How does a binder grip a surface that mixes greasy side chains, charges and exposed backbone? It must cover the nonpolar parts while finding partners for the polar groups it takes away from water. That is the problem posed by bacterial ribosome-binding factor A, and our binder is a nanobody. Every structure and every effect on binding here is computed, not measured in an experiment.

The target: MSYRLEKFTSTLQQTLAEILTRDSLNPDFKLVSIMRVQLGRDLKKATVAISCPPGKEDHVLQQLNRSQGFIKRQLDRKMILRHMPELEFVKDSALELEQQISRLQKEGDNESTRS

The starting nanobody: QVQLQESGGGLVQAGGSLRLSCAASGTIFSIHWSGWYRQAPGKEREFVATISNQGDTVYADSVKGRFTISRDNAKNTVYLQMNSLKPEDTAVYYCAVNVRLSSYPSDYRNYWGQGTQVTVSS

Predicted starting complex, target first:
Amino acid sequence: MSYRLEKFTSTLQQTLAEILTRDSLNPDFKLVSIMRVQLGRDLKKATVAISCPPGKEDHVLQQLNRSQGFIKRQLDRKMILRHMPELEFVKDSALELEQQISRLQKEGDNESTRS
Amino acid sequence: QVQLQESGGGLVQAGGSLRLSCAASGTIFSIHWSGWYRQAPGKEREFVATISNQGDTVYADSVKGRFTISRDNAKNTVYLQMNSLKPEDTAVYYCAVNVRLSSYPSDYRNYWGQGTQVTVSS
Repeated sequence: MSYRLEKFTSTLQQTLAEILTRDSLNPDFKLVSIMRVQLGRDLKKATVAISCPPGKEDHVLQQLNRSQGFIKRQLDRKMILRHMPELEFVKDSALELEQQISRLQKEGDNESTRS
Repeated sequence: QVQLQESGGGLVQAGGSLRLSCAASGTIFSIHWSGWYRQAPGKEREFVATISNQGDTVYADSVKGRFTISRDNAKNTVYLQMNSLKPEDTAVYYCAVNVRLSSYPSDYRNYWGQGTQVTVSS
């Protein structure tokens, strides 16, 4: 795992949390935890796994998708970005399940790539 | 690791008031949000109210204007003031707290109280 990629991912995660909790007037965003950020290798897509109070997940995801313009403007102000990544907000459980499935597929396909 | 102590439930006449309390203790770096849920017999647990670490509140439509969530950060305690109670508010009320356990990113956990019974008679 690249030190530069890990540091960038950590900075992006922290900055997104700041935007949602400190810079937004939407009270639902103040309840969001950024659980994980997964970047594509070219840094063009970021999958953002969120947690929020149980039962509010679909509402919060809808609101986040409607607020992409605001979030991207705040990112641009707070970070030096070569390209603004496409943001995809997902429930933390969905990302966790996807990662588990991917892990099982890798174990079945080729173990030599893991060693 | 984190313990929640609920209090304030009971039996009350319709139109009456109750105040629920939930105190969090244990290994806590900070509290991200606190809230209340309720579950009536034969129904699924439903959201009632939350308060963020910055004091922003969100309420279920069925309780807006009658219930007020608040907190005391020094005591790690969240309150639910319930006014103008209706028989439909009869349920077990559960405290829920999202706790940050450390300075590490994403080290958040949900904790639930054991529940306190609220019964509103007509």

Numbering runs sequentially along each chain, without an antibody scheme. At the start, the binder's CDR1 and CDR2 loops gather around target K30 and L31, its framework meets target P54 and K56, and CDR3 reaches target Q13 and the strand from S33 to M35. Each design mutates the incumbent, the best design so far.

Is there any binding penalty from S52T in CDR2 with S106G in CDR3?

Prediction: None; it's a large bonus, and this pair enters the incumbent. Binder S52 only grazes target K30 and L31, whereas threonine, with its extra methyl, rests against both. Glycine at 106 gives up hydrogen bonds to target Q13 and the I34 and M35 backbone, but binder P105 now meets target Q13, and binder Y108 meets target M35. Closer packing may outweigh the lost bonds, though we cannot divide the credit.

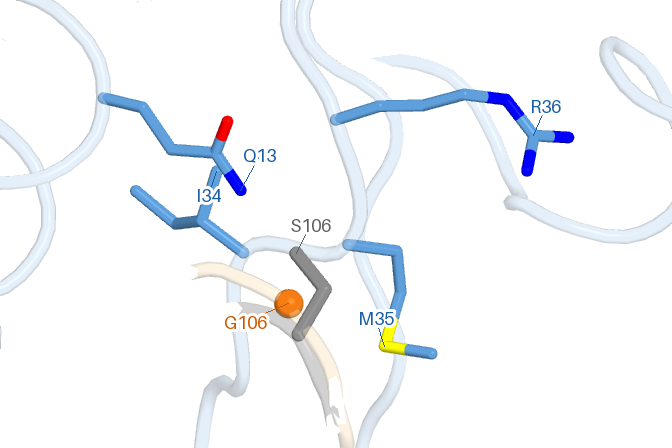
S106G beside target Q13, I34, M35 and R36, with the old side chain gray, the new one orange and target residues blue. These views use one predicted model apiece and draw its polar contacts as dashes; the discussion ignores those that don't recur across predictions.

True or false: with Q54A in CDR2 and S103P in CDR3, the nanobody binds less tightly than the incumbent.

Prediction: True, far less tightly, and no reliable pose emerges. In the incumbent, binder Q54 merely brushes target T21 and R22, and binder S103 has no lasting contact, so the contacts do not explain the drop.

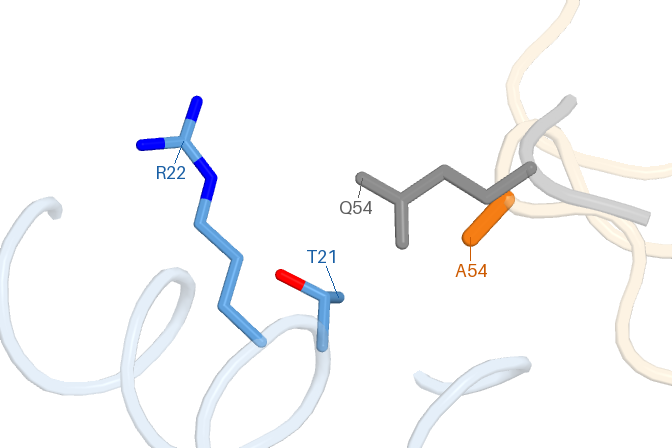
Q54A near target T21 and R22, with the variant laid onto the earlier design's pose.

Is Y104R with N110D, both in CDR3, a gain, a loss or neutral for binding?

Prediction: A gain, and both mutations carry forward. Neither residue at binder position 104 holds on to the target. Binder N110 skims target S51 and P54, and aspartate skims only S51. The new charges might influence the loop's shape, but the contacts offer no explanation.

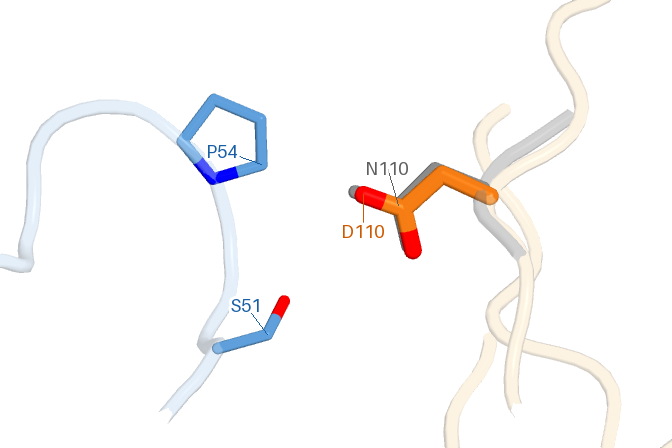
N110D near target S51 and P54.

Does N53S in CDR2 with D110Y carry a binding penalty?

Prediction: Yes, a large one. Binder position 53 stays out of steady contact, while tyrosine at 110 reaches target P54. Meanwhile binder H32 loses its packing with target L31, and its backbone hydrogen bond moves from target K30 to V32. The bulky ring may win its contact by displacing the binder.

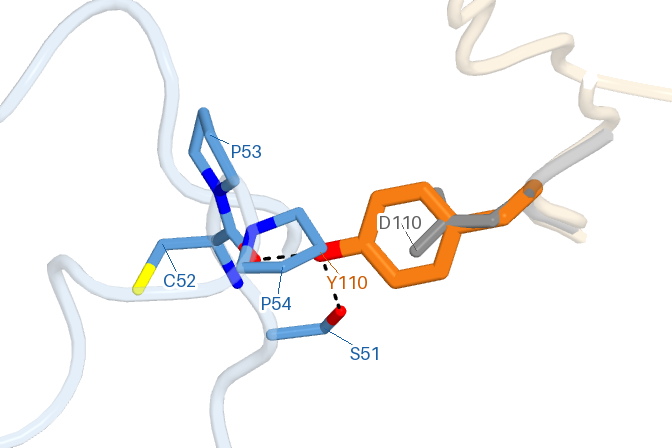
D110Y beside target S51, C52, P53 and P54.

True or false: D56N in CDR2 with Y108G in CDR3 loosens binding.

Prediction: True, greatly, leaving no trustworthy pose. Binder D56 forms a salt bridge with target K30, which neutral asparagine cannot do. Binder Y108 covers target S33 and M35, and glycine has no side chain to offer. Either loss could matter.

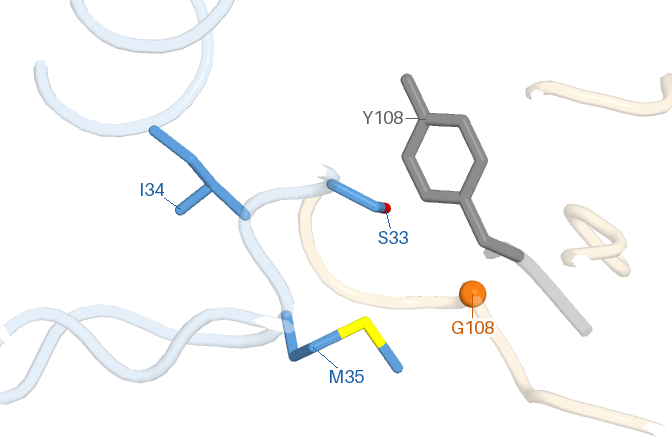
Y108G beside target S33, I34 and M35.

Which label fits T52F with N98L in CDR3: gain, loss or neutral?

Prediction: A large loss, with the pose uncertain. Phenylalanine may be too big for the place binder T52 occupies against target K30 and L31. Leucine, for its part, cannot reproduce the side-chain hydrogen bonding available to binder N98, which bonds to target S33.

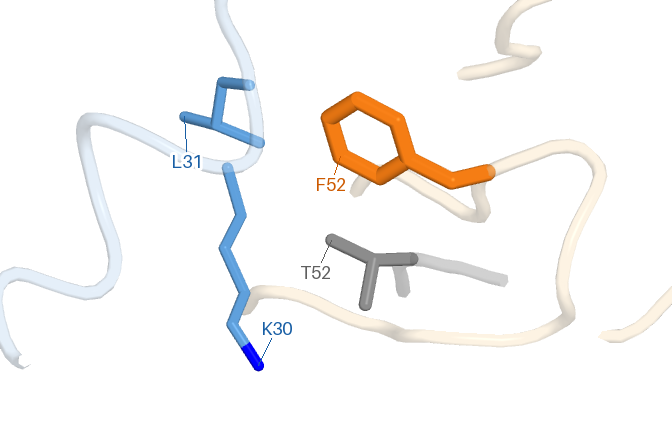
T52F beside target K30 and L31.

Any binding penalty from H32Q in CDR1 with P105N in CDR3?

Prediction: Yes, a heavy one, and the binder cannot be placed with confidence. Binder H32 hydrogen-bonds to target S33 and the K30 backbone while lying along L31, V32 and S33. Binder P105 sits against target Q13 and Q14. Both mutations trade a ring for a flexible amide, which may fit less snugly.

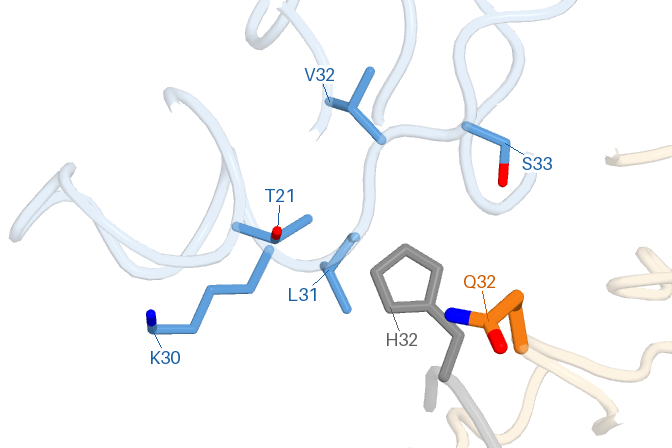
H32Q among target T21, K30, L31, V32 and S33.

True or false: Q54A with D110E binds less tightly than the incumbent.

Prediction: True, by a wide margin. Alanine gives up binder Q54's faint touch on target T21, R22 and K30. Glutamate reaches target P54, but as in the D110Y design, binder H32 leaves target L31 and swaps its backbone partner from K30 to V32. That shift may be costly, though Q54A has now appeared in two poor designs and is also suspect.

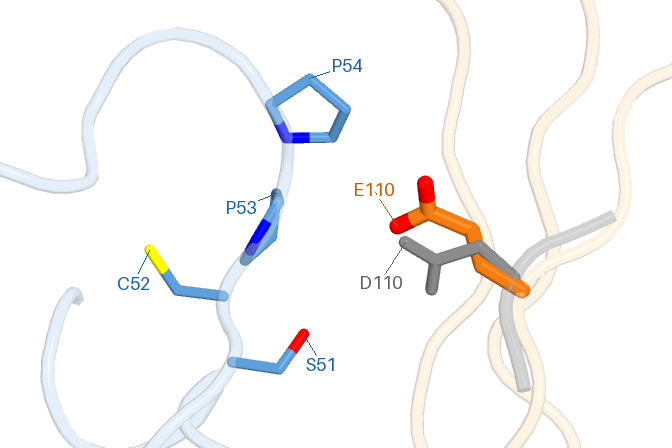
D110E beside target S51, C52, P53 and P54.

Gain, loss or neutral: what do S103P and D110L do to binding?

Prediction: A gain, and this becomes the incumbent. Binder position 103 still has no steady contact. Leucine at 110 trades a glancing touch on target S51 for packing against P54, and binder H32 stays put. Uncharged and smaller than tyrosine, leucine plausibly suits that nonpolar ring, although the new proline may help by stiffening CDR3. S103P is evidently tolerable here, which casts more suspicion on its earlier partner, Q54A.

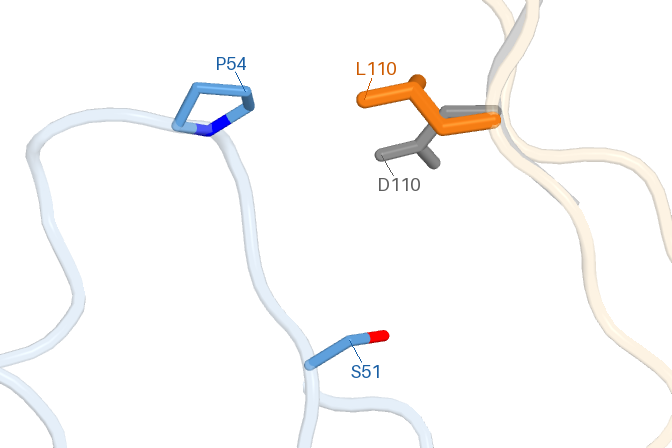
D110L beside target S51 and P54.

Does binding pay a penalty for V58L in CDR2 with Y108H?

Prediction: Yes, it does. Binder V58 nestles against target P27, while the longer leucine only grazes target D28 and L31. Histidine at 108 still covers target S33 and M35, yet binder H32 loses packing with S33, and binder T50 with target L31. The damage seems to spread beyond the mutated positions.

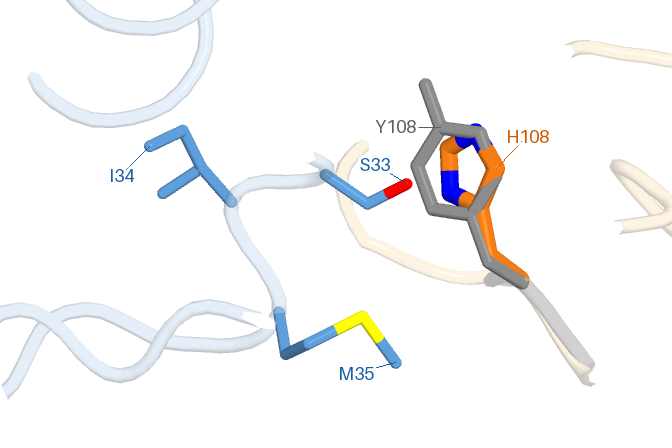
Y108H beside target S33, I34 and M35.

True or false: H32R with P105L weakens binding.

Prediction: True, it binds less tightly. Arginine hydrogen-bonds to the target backbone at K30 and V32, but lacks histidine's packing and its bond to target S33. Leucine at 105 meets target S10 and Q13 instead of Q13 and Q14, and binder V58 leaves target P27. Backbone bonds alone may not replace a well-seated ring.

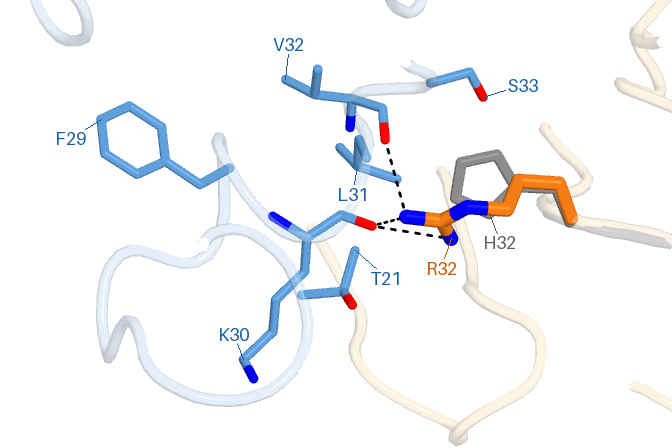
H32R among target T21, F29, K30, L31, V32 and S33, with the old binder laid onto the new pose.

How should we label T50V in CDR2 with P105F: gain, loss or neutral?

Prediction: A loss. Valine resembles binder T50 without the hydroxyl, and keeps target L31 but drops P53. Phenylalanine at 105 exchanges target Q14 for I34. Binder W33 also loses its hydrogen bond to the target L31 backbone, and binder V58 slips off target P27. Greasier side chains need not fit better.

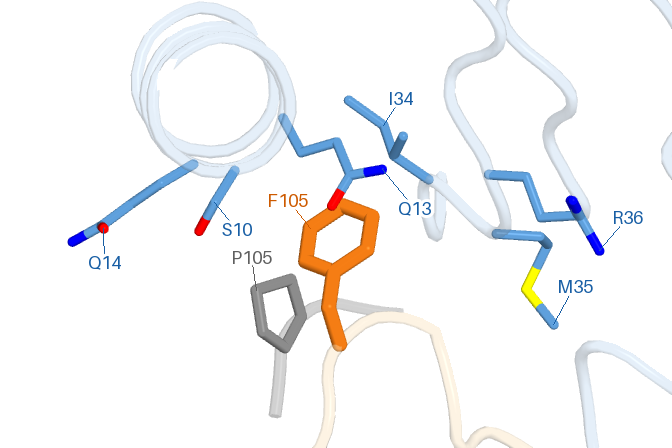
P105F among target S10, Q13, Q14, I34, M35 and R36.

Is there a binding penalty when V58L comes with Y108L?

Prediction: Yes, a large one, and no dependable pose results. Leucines replace both the valine against target P27 and the flat ring over target S33 and M35. The earlier V58L design, with histidine at 108, suffers less, which suggests that a ring is useful there.

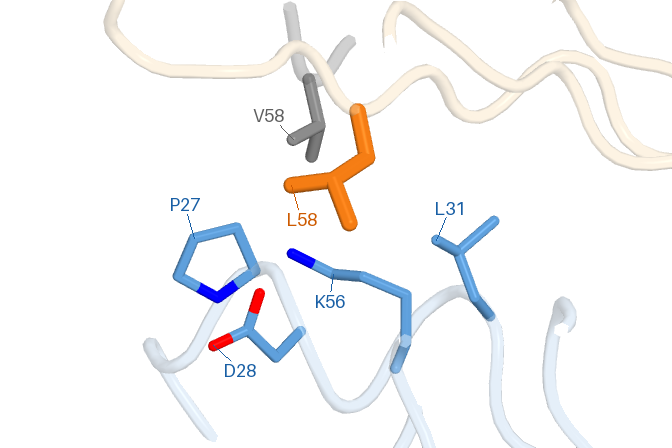
V58L among target P27, D28, L31 and K56.

True or false: Q54Y with Y108M binds less tightly than the incumbent.

Prediction: True, much less tightly. Tyrosine at 54 brushes only target R22, and methionine retains the contacts with target S33 and M35. But binder T50, T52 and V58 lose packing with target L31, K30 and P27, respectively. CDR2 appears unseated, and either mutation could be responsible.

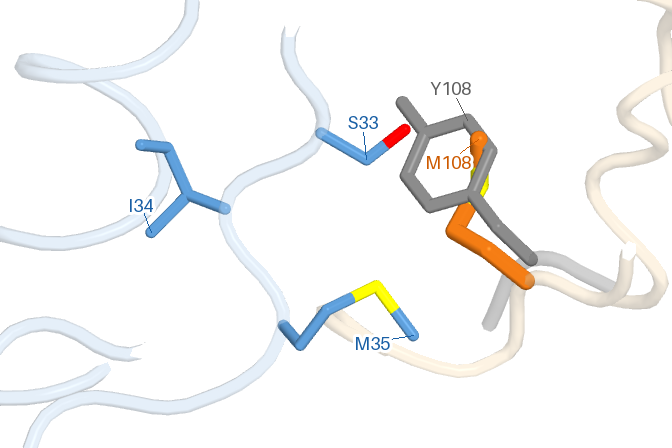
Y108M beside target S33, I34 and M35.

For binding, is H32T with P105H a gain, a loss or neutral?

Prediction: A loss. Histidine at 105 keeps target Q13 and Q14 and adds packing and a hydrogen bond at target S10. The short threonine at 32, however, scarcely reaches target S33, and binder T50, D56 and V58 lose packing with target L31, K30 and P27. The new contacts apparently cannot compensate.

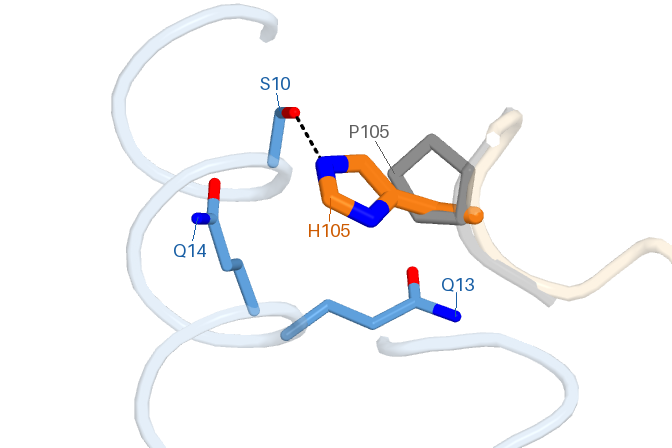
P105H beside target S10, Q13 and Q14.

Any binding penalty from restoring the starting serines with T52S and G106S?

Prediction: Yes, a penalty. Binder S106 regains hydrogen bonds to target Q13 and the M35 backbone, and binder Q54 bonds again to target K30 and the T21 backbone. But binder S52 only skims target K30 and L31, and binder P105 loses target Q14. Once more, packing seems to count for more than these bonds.

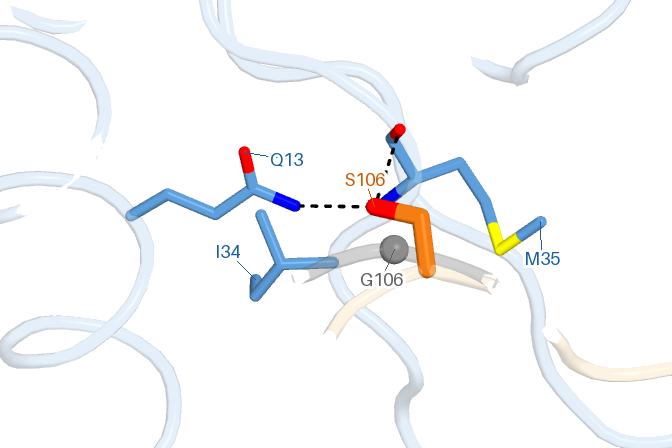
G106S beside target Q13, I34 and M35.

The best design overall therefore carries S52T, S103P, Y104R, S106G and N110L. It has a confidently modelled interface and is predicted to bind far better than the start.

Its sequence: QVQLQESGGGLVQAGGSLRLSCAASGTIFSIHWSGWYRQAPGKEREFVATITNQGDTVYADSVKGRFTISRDNAKNTVYLQMNSLKPEDTAVYYCAVNVRLSPRPGDYRLYWGQGTQVTVSS

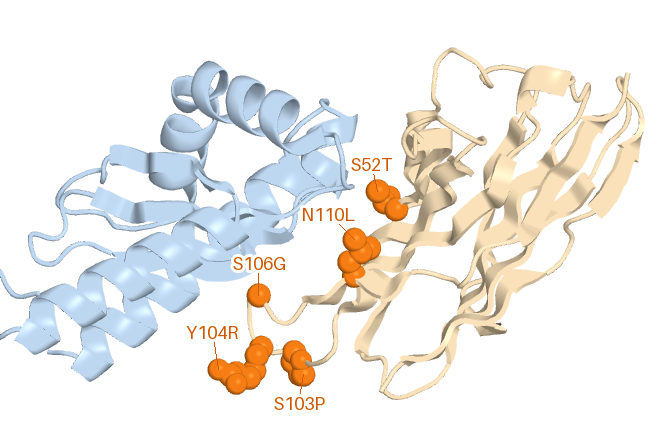
The whole final complex, with the target pale blue, the binder pale orange and side chains that differ from the start as orange spheres.

So what does this target want? Because mutations come in pairs, single-position preferences remain inferences. The predictions favor close packing around target P27, K30 and L31, with compact binder residues T50, T52 and V58 and acidic D56 near the lysine. They favor binder H32 for both packing and hydrogen bonding along target K30 to S33, with binder N98 as another polar partner for S33. Target P53 and P54 suit nonpolar cover: binder W33 meets both, and Y37, W112 and L110 meet P54. In CDR3, the favored arrangement has P105 against target Q13 and Q14, glycine at 106, and the Y108 ring over target S33 and M35.

The predictions disfavor enlarging binder positions 52 and 58, tyrosine or glutamate at 110, and replacing H32, P105, Y108 or even the lightly engaged Q54. Above all, they argue against buying a new contact at the price of the fit around target K30 and L31.